# Substitutions in a minibinder against a Nocardia ricin B lectin domain

The target, a ricin B lectin domain-containing protein from Nocardia: MVIRSRERIGGIMTSSSGMYRILNDGTPPVGISYTRPAWQQVFLGGPVIGWAVRRVDSKVYSLDIGGYPYTGVVDGNLIATIQQEQEQDQDWLIQYQEAQDAYTITSSSDPSLCWTVESSDSAESIVTVKPLISTKSIPPQYLPSQLWRLESMVE

The starting binder, 65 residues long: MAEEGRKMTIEELREYAEAQLRDFLQYIEDFKDIMTPEEYEAMLKAYERLKKNFREIMEDLERRQ

Computed backbone of the complex, before any changes:
């Protein structure tokens, strides 16, 4: 029997756009702060935490935050930006990993690269885009720092 | 009491969206002098896009009530 839990189907519905928080387990929501004009570092605990999520294809989503229509990667760091820096895809594969009840978020242009929490000694953790790491098991197990929950902001 | 990241009512989301619009516009104007004219215009366009995106999301959510 296919699942009856909305949570298993549901961090992201296949429906139209919505506002979501994006969480790594046990950490503040992913966000930005307005500190510079054309781009912002994506990190955990920013005051701007509402991601507009729109499906553009099967498991492929456009993500934007705080008025920045594009995401990009600079020196391995995930940024929100007003300018398309390269011909990189601004879309992400958001795939449910049933064994761990969480999502991986990988680049649609290079699915070997994923959103990753980078631990630091500072008060804030940044989001980076790094190689997706898994065990050889079946099903594979993914690193906790590369697993995400998407939580609708609306009841 | 709500936990961090607790869900919002649609009215609360509207207030959140309105606050984000104010903050973003204020940010654009506060930092205008360190932007090129092209960056400033791009930021104003982003502001209009943000406003449109919030409107569309709110309309979709209200349709589901």
């Amino acid at each position: 029997m296919v699942i009856r839990s909305r949570e298993r189907i549901g961090g992201i519905m296949t429906s139209s756009s919505g506002m979501y928080r994006i969480l790594n387990d046990g950490t503040p929501p992913v966000g930005i702060s307005y500190t510079r004009p054309a781009w912002q570092q994506v990190f955990l605990g920013g005051p701007v935490i509402g991601w507009a999520v729109r499906r553009v294809d099967s498991k492929v989503y456009s993500l934007d935050i705080g008025g920045y229509p594009y995401t990009g990667v600079v020196d391995g760091n995930l940024i929100a930006t007003i300018q398309q820096e390269q011909e990189q895809d601004q879309d992400w594969l958001i795939q449910y990993q049933e064994a761990q009840d969480a999502y991986t978020i990988t680049s649609s242009s290079d699915p070997s690269l994923c959103w990753t929490v980078e631990s630091s000694d500072s008060a804030e953790s940044i989001v980076t885009v790094k190689p997706l790491i898994s065990t050889k098991s079946i099903p594979p197990q993914y690193l906790p720092s590369q697993l995400w929950r998407l939580e609708s902001m609306v009841e | 009491m709500a936990e961090e990241g607790r869900k919002m009512t649609i009215e609360e989301l509207r207030e959140y969206a309105e606050a984000q619009l104010r903050d973003f516009l204020q940010y654009i104007e506060d930092f205008k002098d360190i932007m090129t004219p092209e960056e400033y215009e791009a930021m104003l366009k982003a502001y209009e896009r943000l406003k449109k995106n919030f409107r569309e999301i709110m309309e979709d959510l209200e349709r589901r009530q």

The site combines strand residues of the target, including Met19, Arg21 and Arg54, with loops around Tyr34 to Ala38, Gly66 to Pro69 and Met153 to Glu155. The binder meets it with an N-terminal loop and two helices. Every structure and binding effect described here is computed, and none has been measured. Each design is compared with its parent, the best design up to that point.

## p.Asp23Leu

Binder Asp23, in helix 1, only grazes target Tyr34. With leucine here, predicted binding moves neither up nor down, and the parent stays. Leu23 does settle against the Tyr34 ring, and binder Lys7 gains a hydrogen bond to the backbone of target Ser152, but these additions seem to count for little.

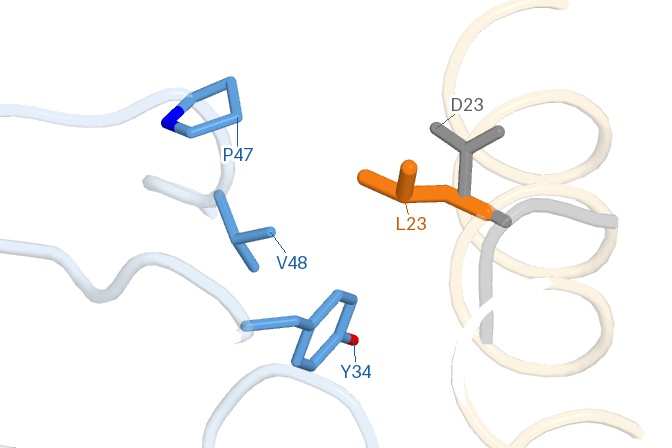
The p.Asp23Leu site near target Tyr34, Pro47 and Val48, with the old side chain gray, the new one orange and target residues blue. Here and below, any dashes link polar atoms that lie close in one sampled model; a bond that most other predictions lack is treated as absent in the text.

## p.Leu61Ser

Binder Leu61, late in helix 2, rests on target Val154. The prediction for serine is a large gain in binding, and this design becomes the parent.

Ser61 only brushes target Glu155, so its own contacts do not explain the gain. Elsewhere, binder Tyr16 now lies against target Met19, and binder Tyr27 hydrogen-bonds to target Tyr68 and the Ala38 backbone, while some packing on target Tyr68 and Pro37 is lost. Removing the bulky leucine may let the whole binder seat differently.

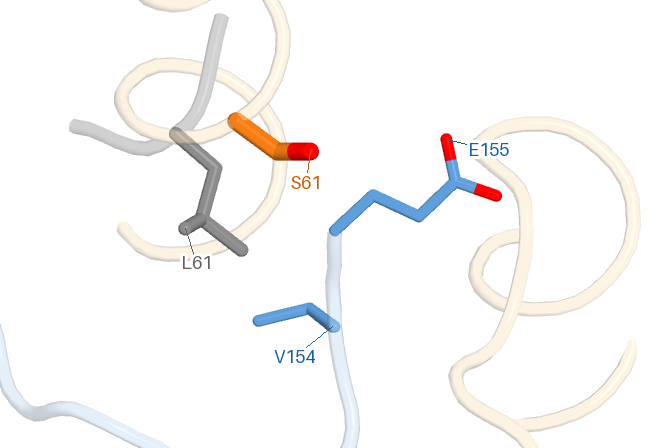
The p.Leu61Ser substitution beside target Val154 and Glu155.

## p.Phe31His

Binder Phe31, in helix 1, covers target Thr35, Arg36 and Pro37. Modelled with histidine, the design binds far worse and is dropped. His31 has no lasting contact with the target, and despite some new packing elsewhere, the contacts of binder Tyr16 with target Met19 and binder Phe24 with target Gly67 disappear. The polar imidazole is probably a poor partner for the nonpolar face of this proline-containing loop.

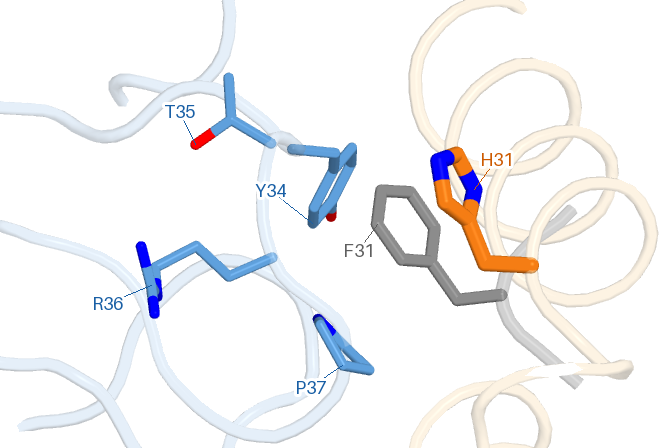
The p.Phe31His substitution with the target loop from Tyr34 to Pro37.

## p.Asn53Gly

Binder Asn53, in helix 2, hydrogen-bonds to target Arg54. With glycine, predicted binding goes down, and the parent is kept. Gly53 makes no stable contact. Losing the side chain presumably leaves this patch uncovered, and glycine also tends to destabilize a helix.

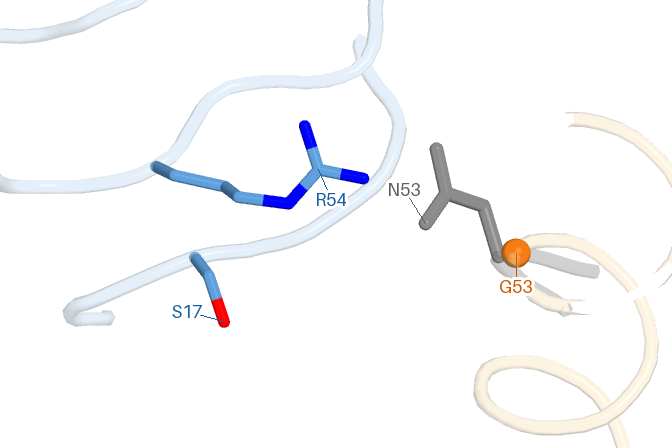
The p.Asn53Gly substitution near target Ser17 and Arg54.

## p.Asn53Phe

The same binder asparagine, with its hydrogen bond to target Arg54, now becomes phenylalanine. The prediction is enhanced binding, and this design takes over as parent.

The ring spreads over target Ser17, Gly18, Met19 and Ala52. Binder Ile57 also reaches target Gly18 and binder Glu39 reaches target Ile82, although binder Tyr16 loses its bond to the target Gly50 backbone. Small residues such as glycine and alanine leave room for a flat ring, and covering them likely outweighs the lost polar contact. Taken with the glycine result, this suggests that the position rewards filling space.

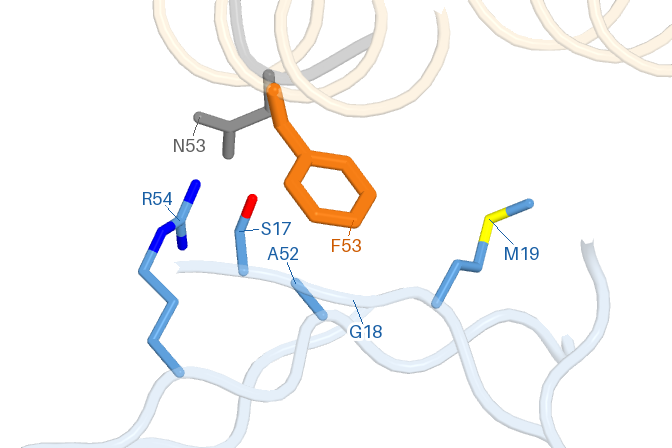
The p.Asn53Phe substitution among target Ser17, Gly18, Met19, Ala52 and Arg54.

## p.Glu56Ser

Binder Glu56, in helix 2, forms a salt bridge with target Arg54 in the starting design, but in the current parent it merely skims target Ser17. Serine neither helps nor hurts modelled binding and is not kept. Ser56 just reaches target Ser16, and the backbone bond between binder Met8 and target Glu155 drops out. The acid appears dispensable in this parent.

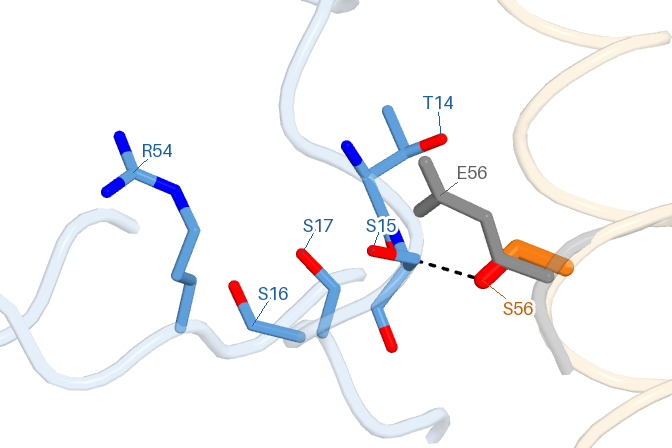
The p.Glu56Ser substitution with target Thr14 to Ser17 and Arg54.

## p.Gly5Trp

Binder Gly5, in the N-terminal loop, has only marginal contact with target Arg21 and Glu151. Tryptophan leaves predicted binding level, so the parent stands. Trp5 lies against target Arg21, Leu23 and Pro29, and its backbone hydrogen-bonds to Arg21. However, binder Met8 and Arg64 both lose bonds to the target Glu155 backbone, which may offset the gain.

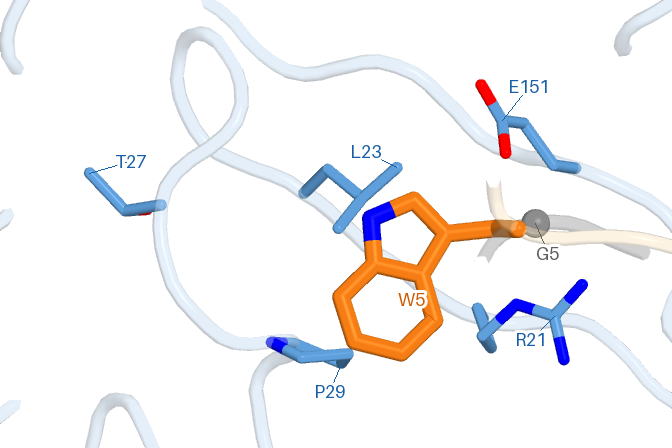
The p.Gly5Trp substitution near target Arg21, Leu23, Thr27, Pro29 and Glu151.

## p.Glu4Lys

Binder Glu4, in the same loop, is at the fringe of target Arg21. Reversing its charge does essentially nothing to predicted binding, and glutamate stays. Lys4 remains on the outskirts of target Arg21 and Glu151, probably too exposed to solvent for the charge to matter.

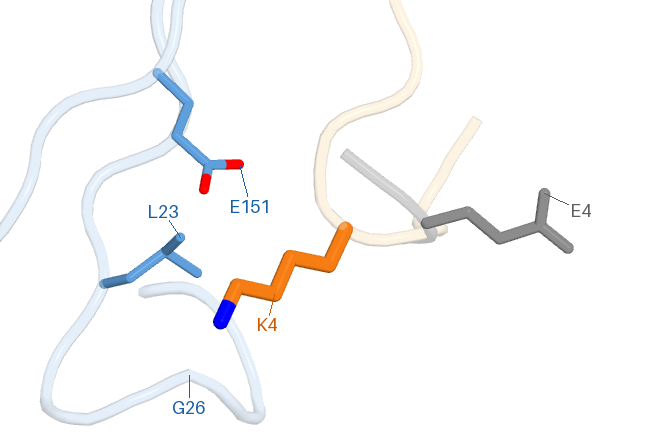
The p.Glu4Lys substitution with target Leu23, Gly26 and Glu151.

## p.Tyr27His

Binder Tyr27, in helix 1, leans on target Tyr34 and Arg36. It hydrogen-bonds to the backbone of target Arg36 and Pro37, and to target Gln40 and Tyr68. Histidine improves computed binding and is carried into the new parent.

His27 retains the Tyr34 packing and the bonds to Tyr68 and the Arg36 backbone, giving up the rest. Binder Phe24 regains target Tyr68, while binder Ile34 and Glu39 lose touch with target Pro37 and Ile82, respectively. A smaller ring that can still hydrogen-bond may fit between the target's tyrosines more comfortably, even though it touches less.

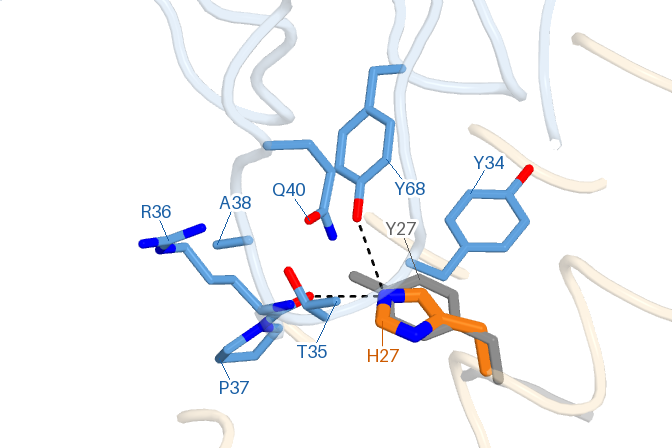
The p.Tyr27His substitution amid target Tyr34 to Ala38, Gln40 and Tyr68.

## p.Asp60Gln

Binder Asp60, in helix 2, lightly touches target Ser16 and Ser17. With glutamine, predicted binding holds steady, and the parent is unchanged. The longer side chain hydrogen-bonds to the Ser17 backbone, but a bond at the edge of an interface may be worth little more than the one to water that it replaces.

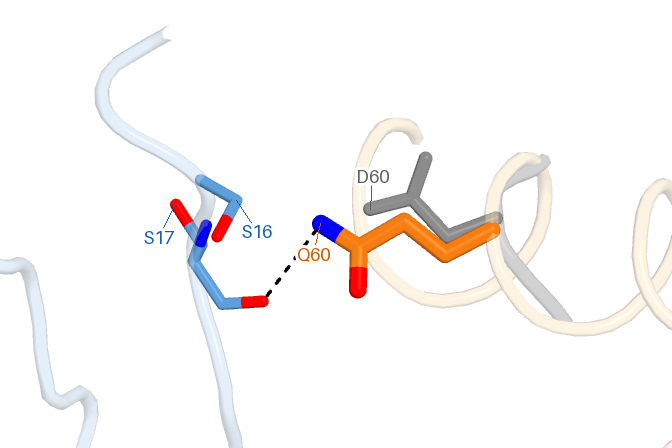
The p.Asp60Gln substitution beside target Ser16 and Ser17.

## p.Phe31Leu

Binder Phe31 still lies across target Thr35, Arg36 and Pro37. The prediction for leucine is no real change in binding, so phenylalanine stays. Leu31 keeps Arg36 and Pro37, and binder Ile34 and Met43 join it on Pro37. Given the histidine result, hydrophobic character seems to matter more here than an aromatic ring.

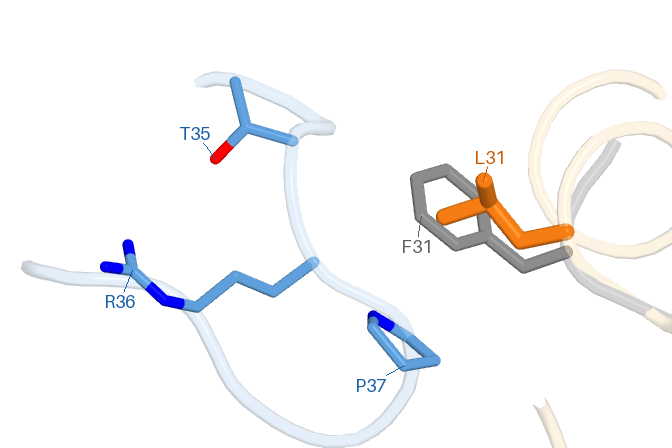
The p.Phe31Leu substitution against target Thr35, Arg36 and Pro37.

## p.Ala46Ser

Binder Ala46, in helix 2, sits just within reach of target Gly67, Pro69 and Ile82. Modelled binding is no better and no worse with serine, which is not adopted. The hydroxyl bonds to the Gly67 backbone, and binder Gln20 meets target Val48. The cost of stripping water from the hydroxyl may cancel the benefit.

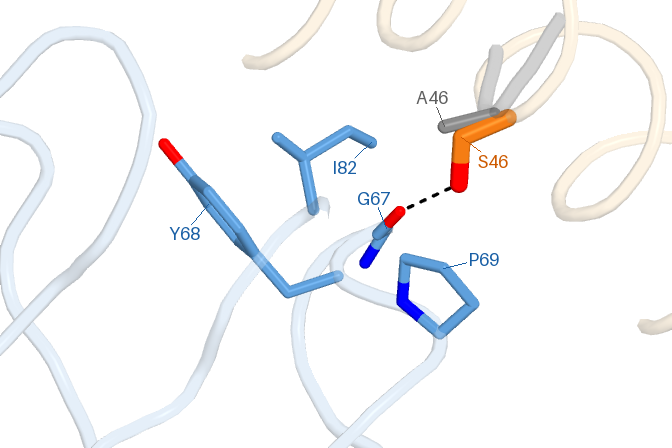
The p.Ala46Ser substitution near target Gly67, Tyr68, Pro69 and Ile82.

## p.Met35Thr

Binder Met35, in the loop between the helices, contacts target Pro37. With threonine, predicted binding stays flat, and the parent remains. Thr35 still reaches Pro37. Binder Met43 trades target Tyr68 for Pro37, while binder Ala42 loses target Ile82 and binder Ile57 loses target Val154. A shorter side chain apparently suffices at this turn.

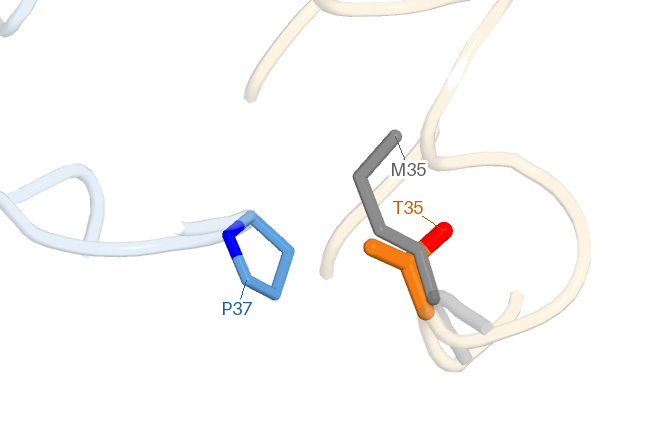
The p.Met35Thr substitution next to target Pro37.

## p.Gly5Tyr

Binder Gly5, loosely adjacent to target Arg21 and Glu151, now becomes tyrosine. The prediction shows no appreciable effect on binding, and glycine is retained. Tyr5 hardly reaches Arg21. Since tryptophan does no better, this loop position seems to tolerate bulk without rewarding it.

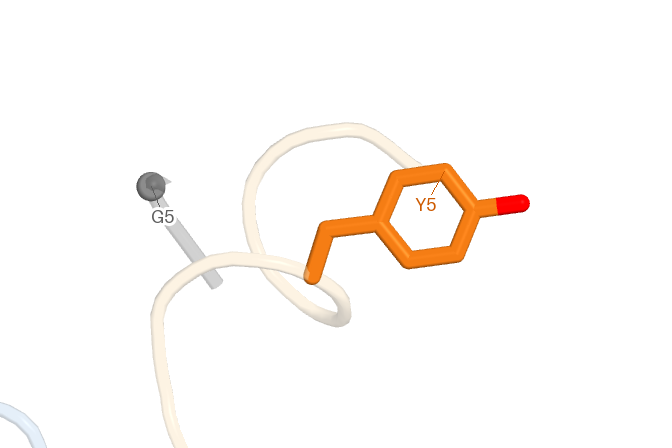
The p.Gly5Tyr substitution, with the old binder laid onto the new pose and no target residue close enough to draw.

## p.His27Glu

Binder His27 rests against target Tyr34 and hydrogen-bonds to target Tyr68 and the Arg36 backbone. Glutamate weakens computed binding, so histidine stays.

Glu27 keeps Tyr34 but exchanges those bonds for one to target Gln40. Binder Phe24 loses target Tyr68, and binder Met8 and Tyr16 lose contacts with the target's C-terminal loop, although helix 1 gains others at target Tyr34, Val48 and Ile49. Both tyrosine and histidine offer a ring and a hydrogen-bond donor. Glutamate offers neither and cannot donate to a backbone carbonyl, which plausibly explains the decline.

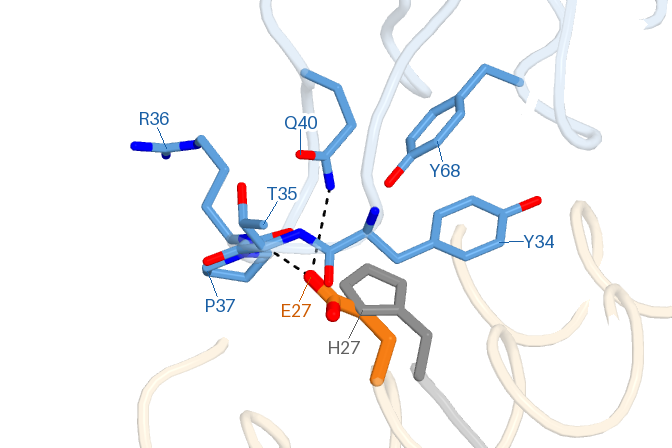
The p.His27Glu substitution with target Tyr34 to Pro37, Gln40 and Tyr68.

## p.Glu39Asn

Binder Glu39, early in helix 2, lies against target Ala38. Asparagine shifts predicted binding in neither direction and is set aside. Asn39 hydrogen-bonds to target Gln83 instead, and binder Ile34 returns to target Pro37. This looks like an even exchange of peripheral contacts.

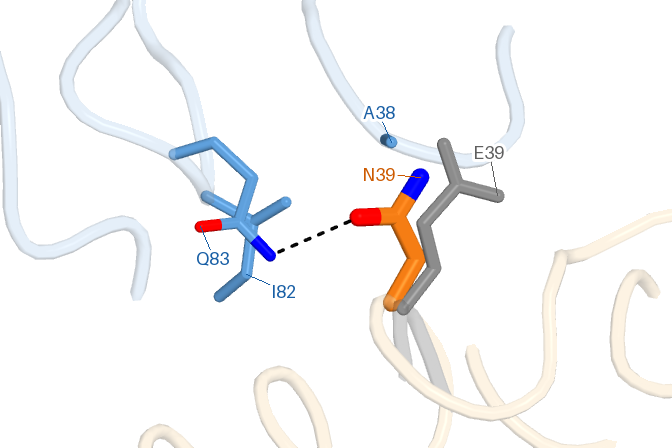
The p.Glu39Asn substitution near target Ala38, Ile82 and Gln83.

## p.Phe31Trp

Binder Phe31, spanning target Thr35 to Pro37, is enlarged to tryptophan. Predicted binding is about the same, and the parent is kept. Trp31 contacts only Pro37. Phenylalanine, leucine and tryptophan all touch this proline, whereas histidine does not, so covering it may be the position's main job.

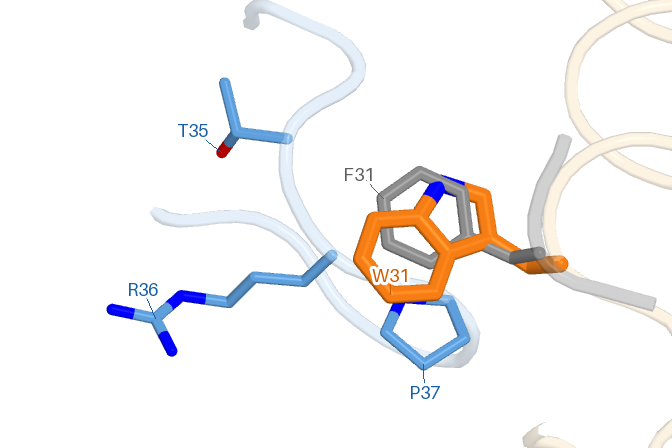
The p.Phe31Trp substitution beside target Thr35, Arg36 and Pro37.

## p.Glu4Gln

Binder Glu4, scarcely in contact with target Arg21, becomes its neutral amide. This neither helps nor hurts modelled binding, and the parent stands. Gln4 lies against target Glu151 and hydrogen-bonds to it, while binder Ile57 loses target Ser17. Acid, base and amide fare alike here, suggesting that the position contributes little.

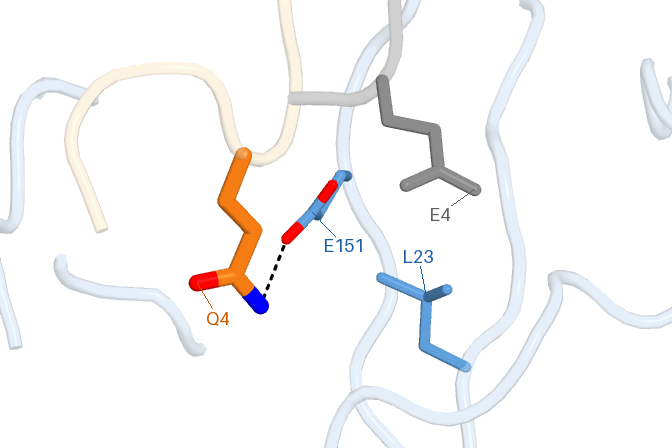
The p.Glu4Gln substitution near target Leu23 and Glu151, with the old binder laid onto the new pose.

## p.Tyr27His + p.Asn53Phe + p.Leu61Ser

The best design overall carries these three substitutions. It is predicted to bind far better than the starting binder, and its interface is modelled with confidence.

Its sequence: MAEEGRKMTIEELREYAEAQLRDFLQHIEDFKDIMTPEEYEAMLKAYERLKKFFREIMEDSERRQ

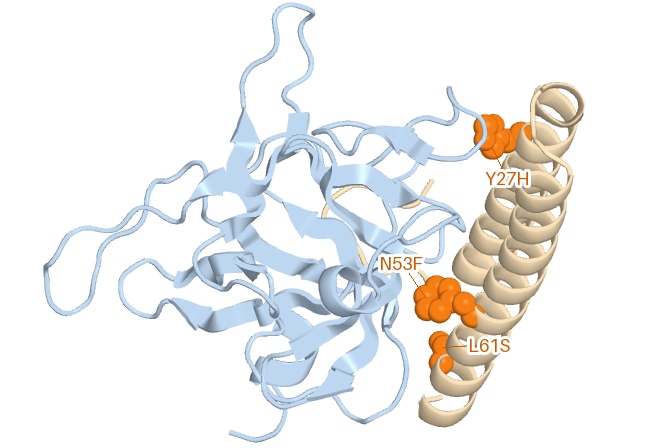
The whole final complex, with the target pale blue, the binder pale orange and the side chains that differ from the start as orange spheres.

## What the target wants from a binder

Around target Tyr34, Pro37 and Tyr68, the predictions favor a compact, hydrogen-bonding ring at binder position 27, with histidine ahead of both tyrosine and glutamate. Binder position 31 needs a hydrophobic side chain on target Pro37, and phenylalanine, leucine and tryptophan all serve. Over target Ser17 to Met19 and Ala52, the predictions favor phenylalanine at binder position 53. At binder position 61, near the target's C-terminus, they strongly prefer serine to leucine, perhaps because it lets the rest of the binder settle.

Other parts of the modelled interface are never varied, so their importance is inferred from structure alone. Binder Met8 pairs its backbone with target Met153 and Glu155, binder Tyr16 and Phe54 cover target Met19, and binder Phe24 lies against target Tyr34, Gly67 and Tyr68. Binder Arg49 forms a salt bridge with target Asp64, though it also sits close to the like charge of target Arg54.

The predictions argue against histidine at binder position 31, glutamate at 27 and glycine at 53. They show no clear benefit from the substitutions at binder positions 4, 5, 23, 35, 39, 46, 56 and 60, even where a new hydrogen bond forms. On the whole, they favor side chains that fit the target's loops and small nonpolar patches over extra contacts at the rim.